# Reading a minibinder's interface with a bacterial prolyl isomerase

The starting design is a 77-residue minibinder with three helices, modelled against a bacterial peptidyl-prolyl cis-trans isomerase.

Target: MKSRVVTFHYTLHDTEGNLIDSSEGKTPLSYLEGVGNIISGLEEEMKKMETGEKKKINVSAEKAYGIKDPDLIFDVPRSQFPPNEDLQIGMMFQTDEPDKVFTITELQEESVIVDGNHPLAGVDLVFDVELTGIREATQEEISHGHVHGEGGHHHH

Starting design: MKKFRKLTKYEELEVLLEERILYKMPNNYIEQAKKIKELMKELGLDYEKYDYEKAETVEARINALEEILEAVKKKRQ

The binder's N-terminal loop runs along the target's M92 to Q94, with binder F4 among hydrophobic side chains. A second loop, binder residues 23 to 29, lies across the target's Y10, I39 and Y65, while the start of helix 3 sits by target S30. All structures here, and every rise or fall in binding, are computed, with no measurement to confirm them. Each trial mutates the incumbent, the best design so far, and is compared with it.

## Trial 1: K24E, K54L and A55M

What do K24E, K54L and A55M, all in loops, do together? The design ranks lower. Binder K24 lies against the target's G36 to I39, whereas glutamate only grazes N37. The other two positions lose their faint touch on target T27.

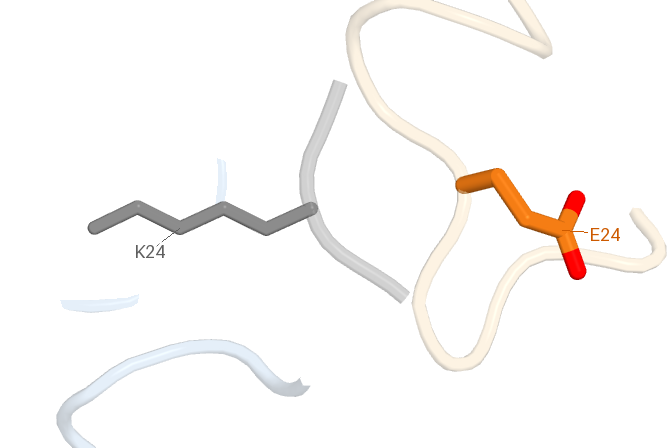
K24E, with the old binder overlaid on the new pose and no target residue near enough to draw; close-ups show old side chains in gray, new ones in orange and target residues in blue. Only one of the repeated predictions is pictured each time, with dashes for its possible hydrogen bonds; the text counts only contacts that most of the models share.

## Trial 2: E11D, P26M and R61A

How does loop mutation P26M fare with E11D and R61A in the helices? Predicted affinity is much lower. Methionine keeps the proline's neighbours, target Y10, L42 and F127, and adds others, but the backbone hydrogen bond moves from target Y65 to Y10. Proline's rigidity may matter more than extra contact. The helix positions have little contact to lose.

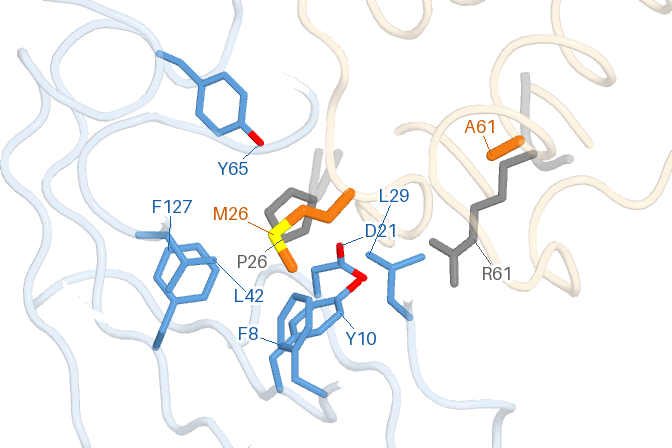
P26M and R61A with target F8, Y10, L42, Y65 and F127.

## Trial 3: K24P and N63A

What follows from K24P in the second loop and N63A in helix 3? The modelled interface deteriorates. Proline gives up the lysine's contact along target G36 to I39 and merely brushes N37, a loss that new contacts elsewhere apparently do not offset. Position 63 stays clear of the target.

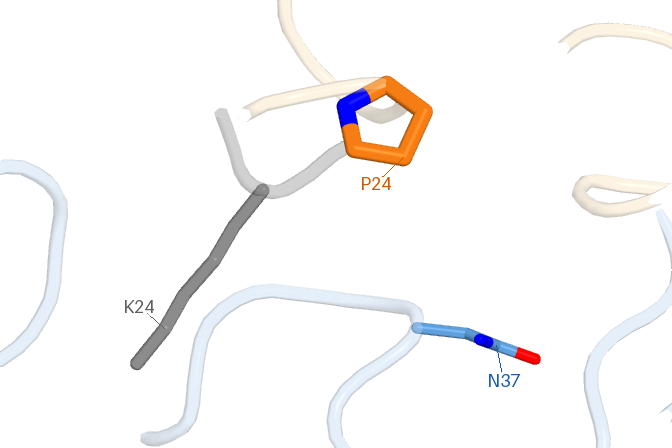
K24P near target N37, with the old binder overlaid on the new pose.

## Trial 4: K3M and L7Y

How does the N-terminal loop take K3M and L7Y? The ranking is essentially unchanged, so the incumbent stays. Methionine drops the lysine's hydrogen bond to target S79. Tyrosine preserves the leucine's contacts, including the backbone bond to target M92, suggesting room for a ring here.

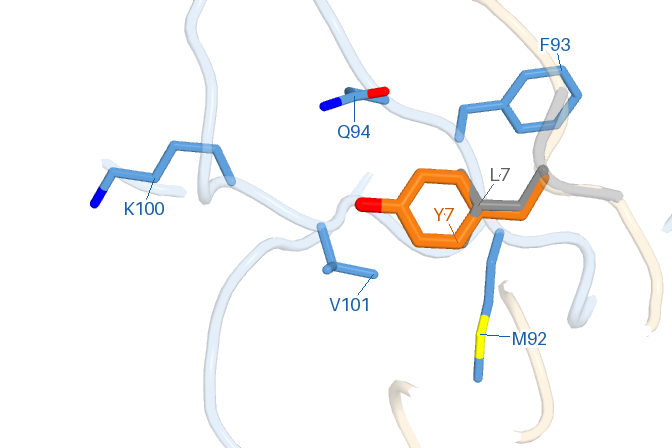
L7Y beside target M92, F93, Q94 and V101.

## Trial 5: L7M and M25G

What about L7M and M25G, one in each contact loop? Predicted affinity is lower. Binder M7 keeps the leucine's neighbours but loses the backbone bond to target M92. Glycine retains backbone bonds to target N37 and I39 but has no side chain to cover L29. Either loss could matter.

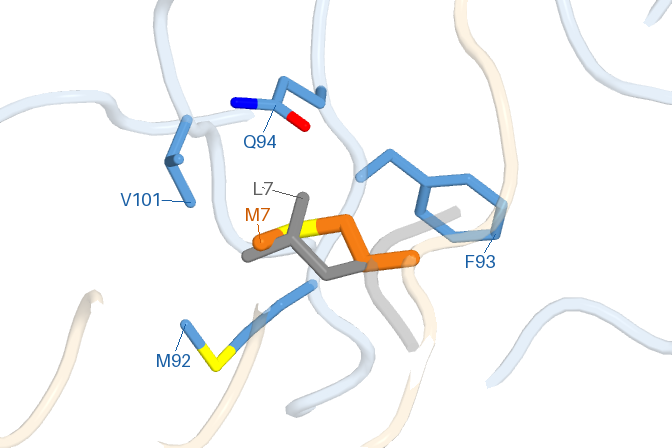
L7M beside target M92, F93, Q94 and V101.

## Trial 6: E11F and N28P

Where do E11F in helix 1 and N28P in the second loop leave the design? It ranks far lower, and its placement is too uncertain to read new contacts. In the incumbent, the backbone of binder N28 hydrogen-bonds to target D21. Proline has no amide hydrogen to donate, a possible cause, though E11F could contribute.

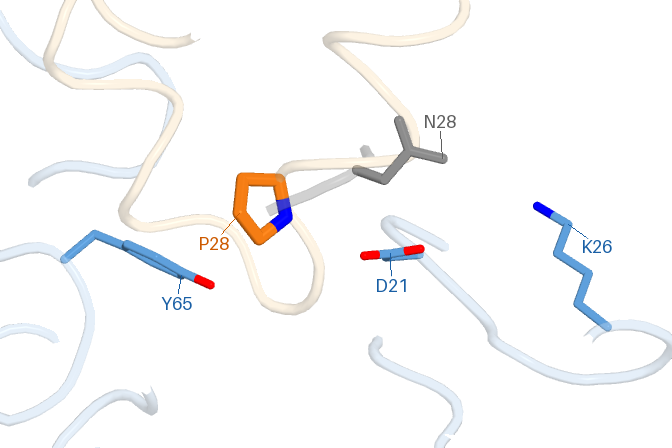
N28P, overlaid on the earlier design's pose, with target D21, K26 and Y65.

## Trial 7: Q32H, I62L and K73E

What comes of three helix mutations, Q32H, I62L and K73E? Predicted affinity holds about level, and none is kept. Histidine rests against target P119, which glutamine only skims. Positions 62 and 73 remain out of contact.

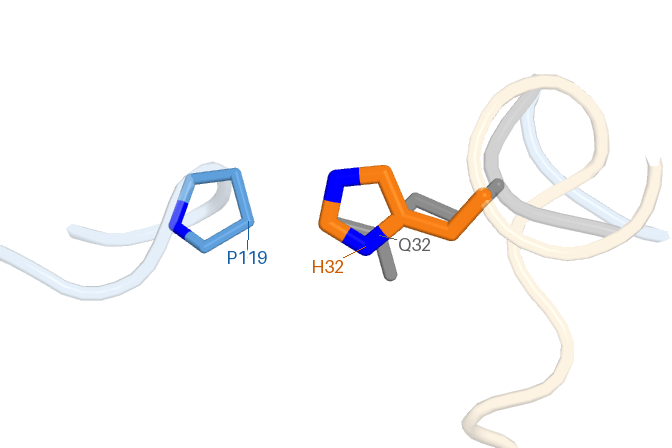
Q32H next to target P119.

## Trial 8: F4W and Q32H

What happens when Q32H accompanies the loop mutation F4W? The modelled interface improves, and this becomes the incumbent. Tryptophan keeps the phenylalanine's pocket, including target V76, F81, F93, F102 and V114, while reaching Q94 and adding a hydrogen bond to Q80. A larger ring with a hydrogen-bond donor plausibly suits this greasy site with a polar rim. Binder H32 again meets target P119. Trial 7 points toward F4W as the main contributor, but it is never tested alone.

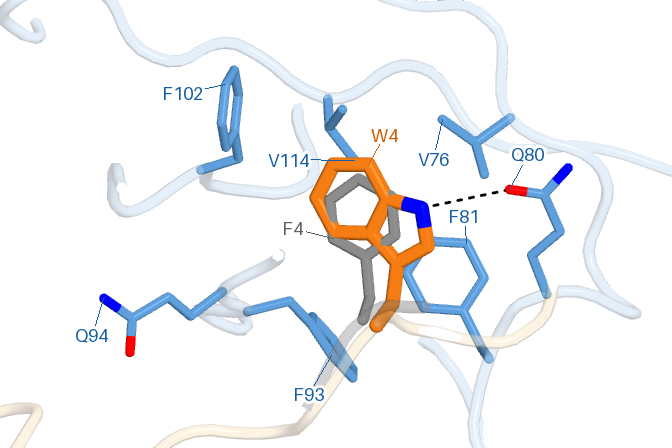
F4W among target V76, Q80, F81, F93, F102 and V114.

## Trial 9: E19D, N28I and E56Q

How does helix 1 mutation E19D combine with N28I and E56Q in the loops? The design ranks lower. The shorter aspartate no longer reaches target H118 and P119, isoleucine loses the backbone bond to target D21, and glutamine leaves target T27. Binder M25 also loses its backbone bond to target I39, so no single cause stands out.

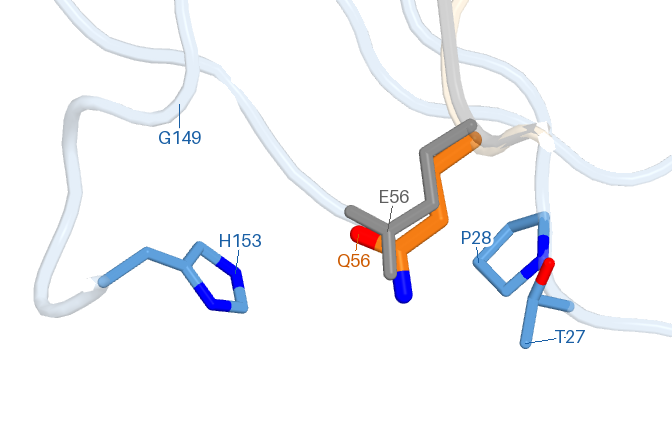
E56Q with target T27, P28, G149 and H153.

## Trial 10: E53D and E59K

What is the effect of E53D just before helix 3 and E59K within it? Predicted affinity is lower. Aspartate keeps the salt bridge to target K26, and lysine still touches target H146, so the contacts leave this unexplained.

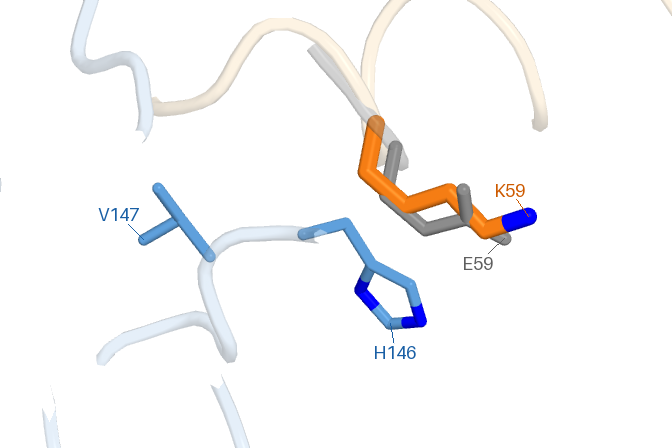
E59K beside target H146 and V147.

## Trial 11: V15I and N28D

How do V15I in helix 1 and N28D in the second loop fare? The modelled interface deteriorates sharply. Aspartate keeps the backbone bond to target D21 and gains a salt bridge to target K26, but it also puts a negative charge beside that of D21. Repulsion is a likely cost. Binder I15, meanwhile, retains target V101 but loses M92.

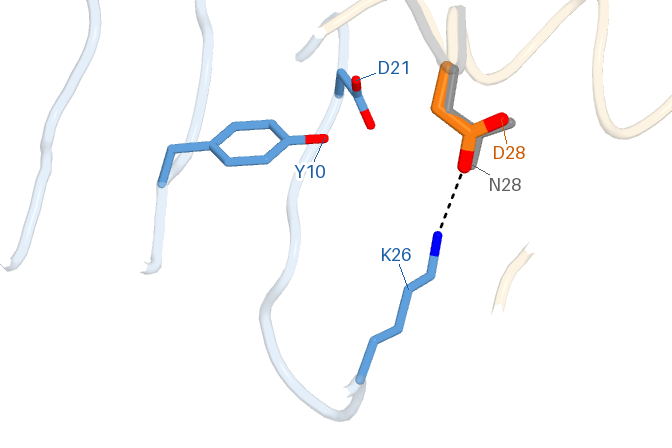
N28D with target Y10, D21 and K26.

## Trial 12: E53Q, E56R and V58D

What do E53Q, E56R and V58D do around the start of helix 3? The variant ranks lower. Neutral glutamine cannot keep the salt bridge to target K26, and positions 56 and 58 both lose their backbone bonds to target S30. Aspartate also abandons the valine's contact with target Y31 and N37, suggesting that this whole segment loosens.

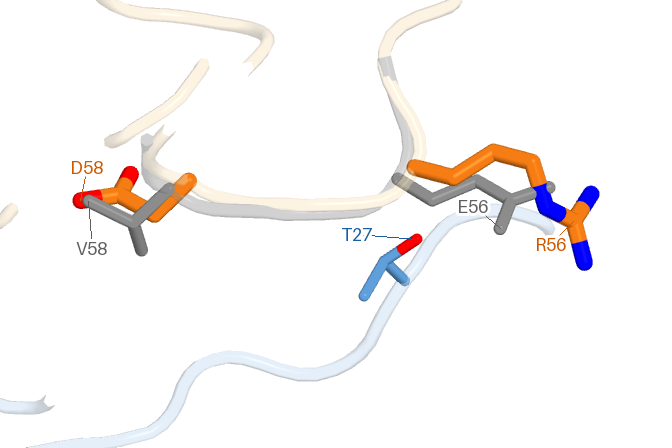
E56R and V58D near target T27, with the old binder overlaid on the new pose.

## Trial 13: E19T and Y29V

What results from E19T in helix 1 and Y29V in the second loop? Predicted affinity is lower. Threonine scarcely reaches target H118 and P119, and valine keeps target I20 but trades P119 for L120. Both shorter side chains withdraw from the same patch, which may explain the decline.

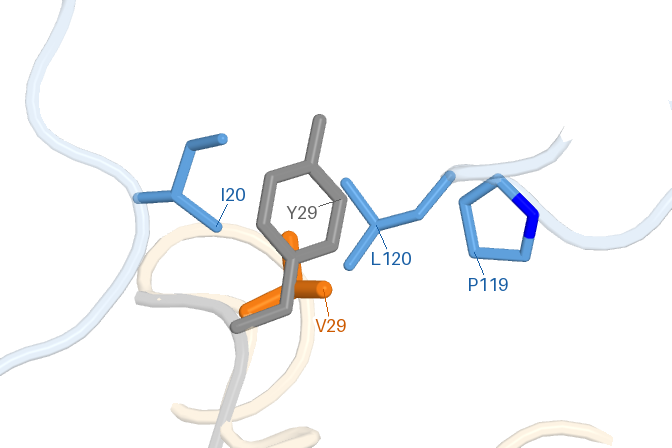
Y29V with target I20, P119 and L120.

## Trial 14: P26Y and E59S

How does the binder respond to P26Y in the second loop and E59S in helix 3? It ranks much lower. Proline nestles among target F8, Y10, I39, L42 and F127, whereas tyrosine keeps only F127 and loses the backbone bond to Y65. Neighbouring binder K24 sheds contacts too, as though the bulky ring displaces the loop. Serine still touches target H146.

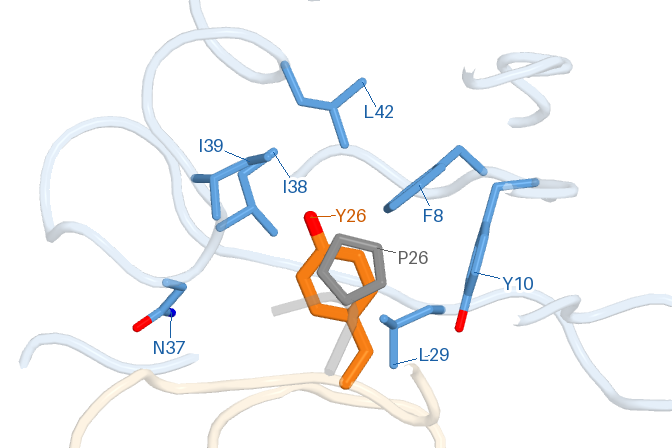
P26Y with target F8, Y10, I39 and L42.

## Trial 15: V58H and E59L

What about the adjacent helix 3 mutations V58H and E59L? The modelled interface deteriorates. Histidine loses the valine's contact with target Y31 and N37, and the backbone bonds from positions 56 and 58 to target S30 disappear. Leucine retains target H146, so a poor fit at 58 is the likelier cause.

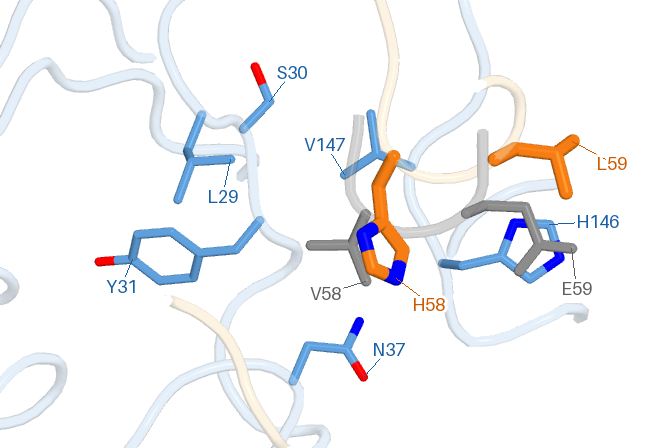
V58H and E59L with target S30, Y31, N37 and H146.

## Trial 16: P26E and K35F

Where does P26E in the second loop lead when paired with K35F in helix 2? Predicted affinity is far lower. Glutamate holds none of the proline's contacts, consistent with the cost of burying charge in a hydrophobic pocket. Position 35 is off the interface before and after.

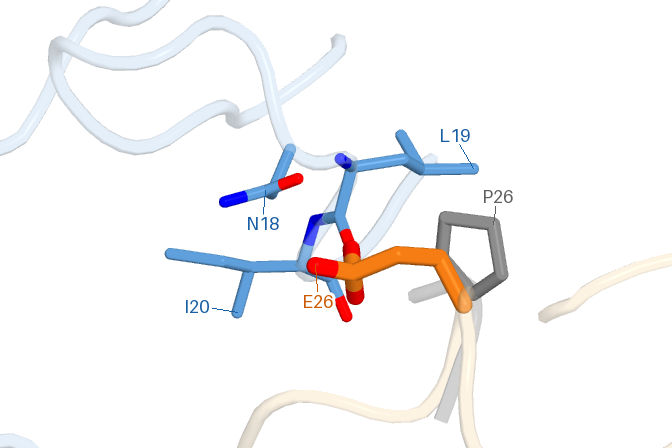
P26E near target N18, L19 and I20, with the old binder overlaid on the new pose.

## Trial 17: K24P and N63A

What do K24P and N63A do in a binder that carries W4 and H32? The design ranks higher and becomes the incumbent. Proline keeps the lysine's contact with target I38 and I39, though not G36 and N37, and position 63 remains uninvolved. The contacts do not account for the gain. Proline might stiffen the loop helpfully when it is seated here, but the same pair ranks lower in trial 3, so any benefit appears to depend on context.

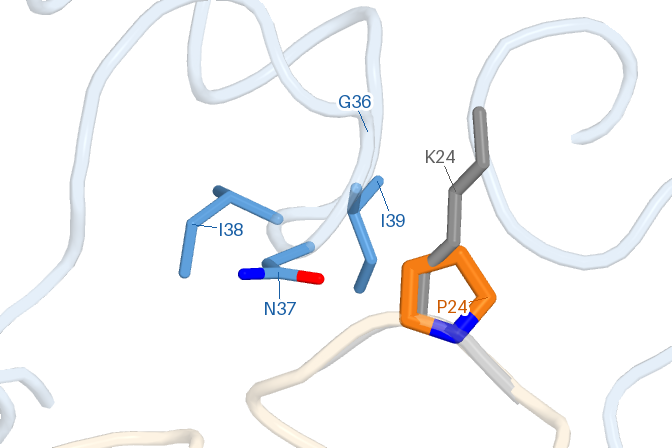
K24P alongside target G36, N37, I38 and I39.

## Trial 18: P26F, V58G and E59M

How does loop mutation P26F fare with V58G and E59M in helix 3? The modelled interface deteriorates greatly. Phenylalanine leaves the proline's pocket and touches only target Y65. Glycine loses the valine's contacts, including the backbone bond to target S30, and methionine gives up the glutamate's hydrogen bonds to target N37 and V147. Each could contribute.

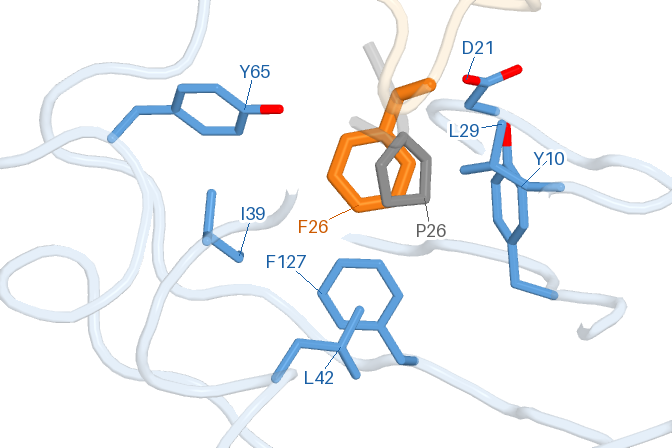
P26F with target Y10, L42, Y65 and F127.

## Trial 19: E19L, R20M and I62L

What follows from E19L and R20M in helix 1, with I62L in helix 3? Predicted affinity is higher, and all three are kept. Leucine at 19 touches target P119 as glutamate does, and a nonpolar side chain may suit that ring better. Positions 20 and 62 make no lasting target contact. Because no contact is gained, the explanation is tentative.

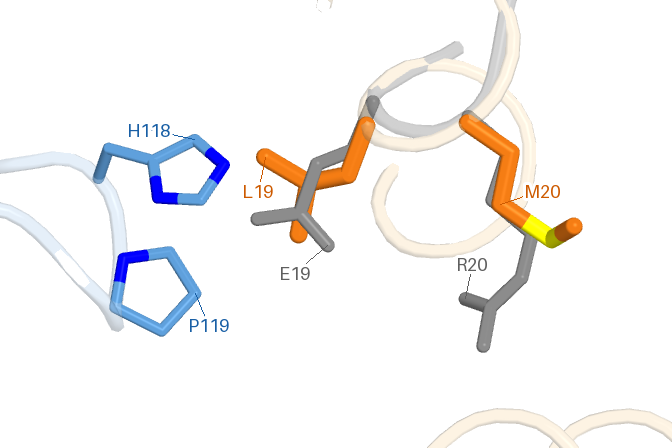
E19L and R20M near target H118 and P119.

## The resulting design

The best design overall comes from trial 19 and carries F4W, E19L, R20M, K24P, Q32H, I62L and N63A. It ranks far higher than the start, and its interface is modelled with confidence.

Final design: MKKWRKLTKYEELEVLLELMILYPMPNNYIEHAKKIKELMKELGLDYEKYDYEKAETVEARLAALEEILEAVKKKRQ

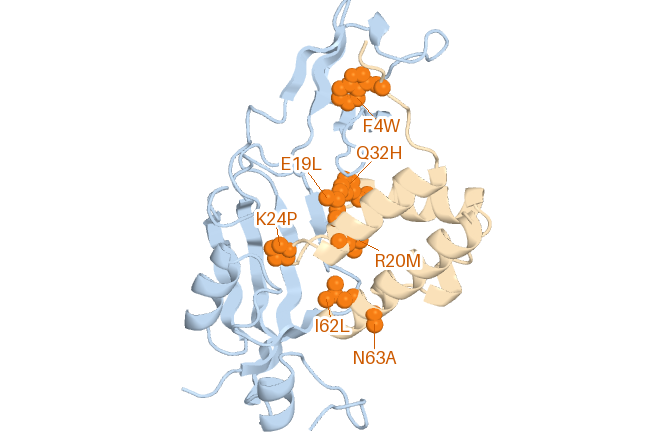
The whole final complex, with the target in pale blue, the binder in pale orange and side chains that differ from the start as orange spheres.

## What this target wants

The predictions favor a large aromatic at binder position 4, preferably tryptophan, in the pocket around target F81, F93 and F102. Leucine at 7, or apparently tyrosine, maintains the backbone pairing with target M92.

In the second loop, they favor compact proline at 26 against target Y10, L42 and F127. Every variant with a larger or charged residue there ranks far lower, although each has other mutations too. Methionine at 25 covers target L29, neutral asparagine at 28 suits the spot beside target D21, and proline at 24 is favored only in the later background.

Binder Y29, L19 and H32 supply rings and nonpolar surface for the target's H118 to L120 patch. Near helix 3, the models favor an acid at 53 facing target K26, glutamates at 56 and 59, and a small hydrophobic valine at 58. They argue against negative charge beside target D21, shorter side chains at 19 and 29, and mutations that disturb the backbone bonds to target D21, S30, I39 and M92.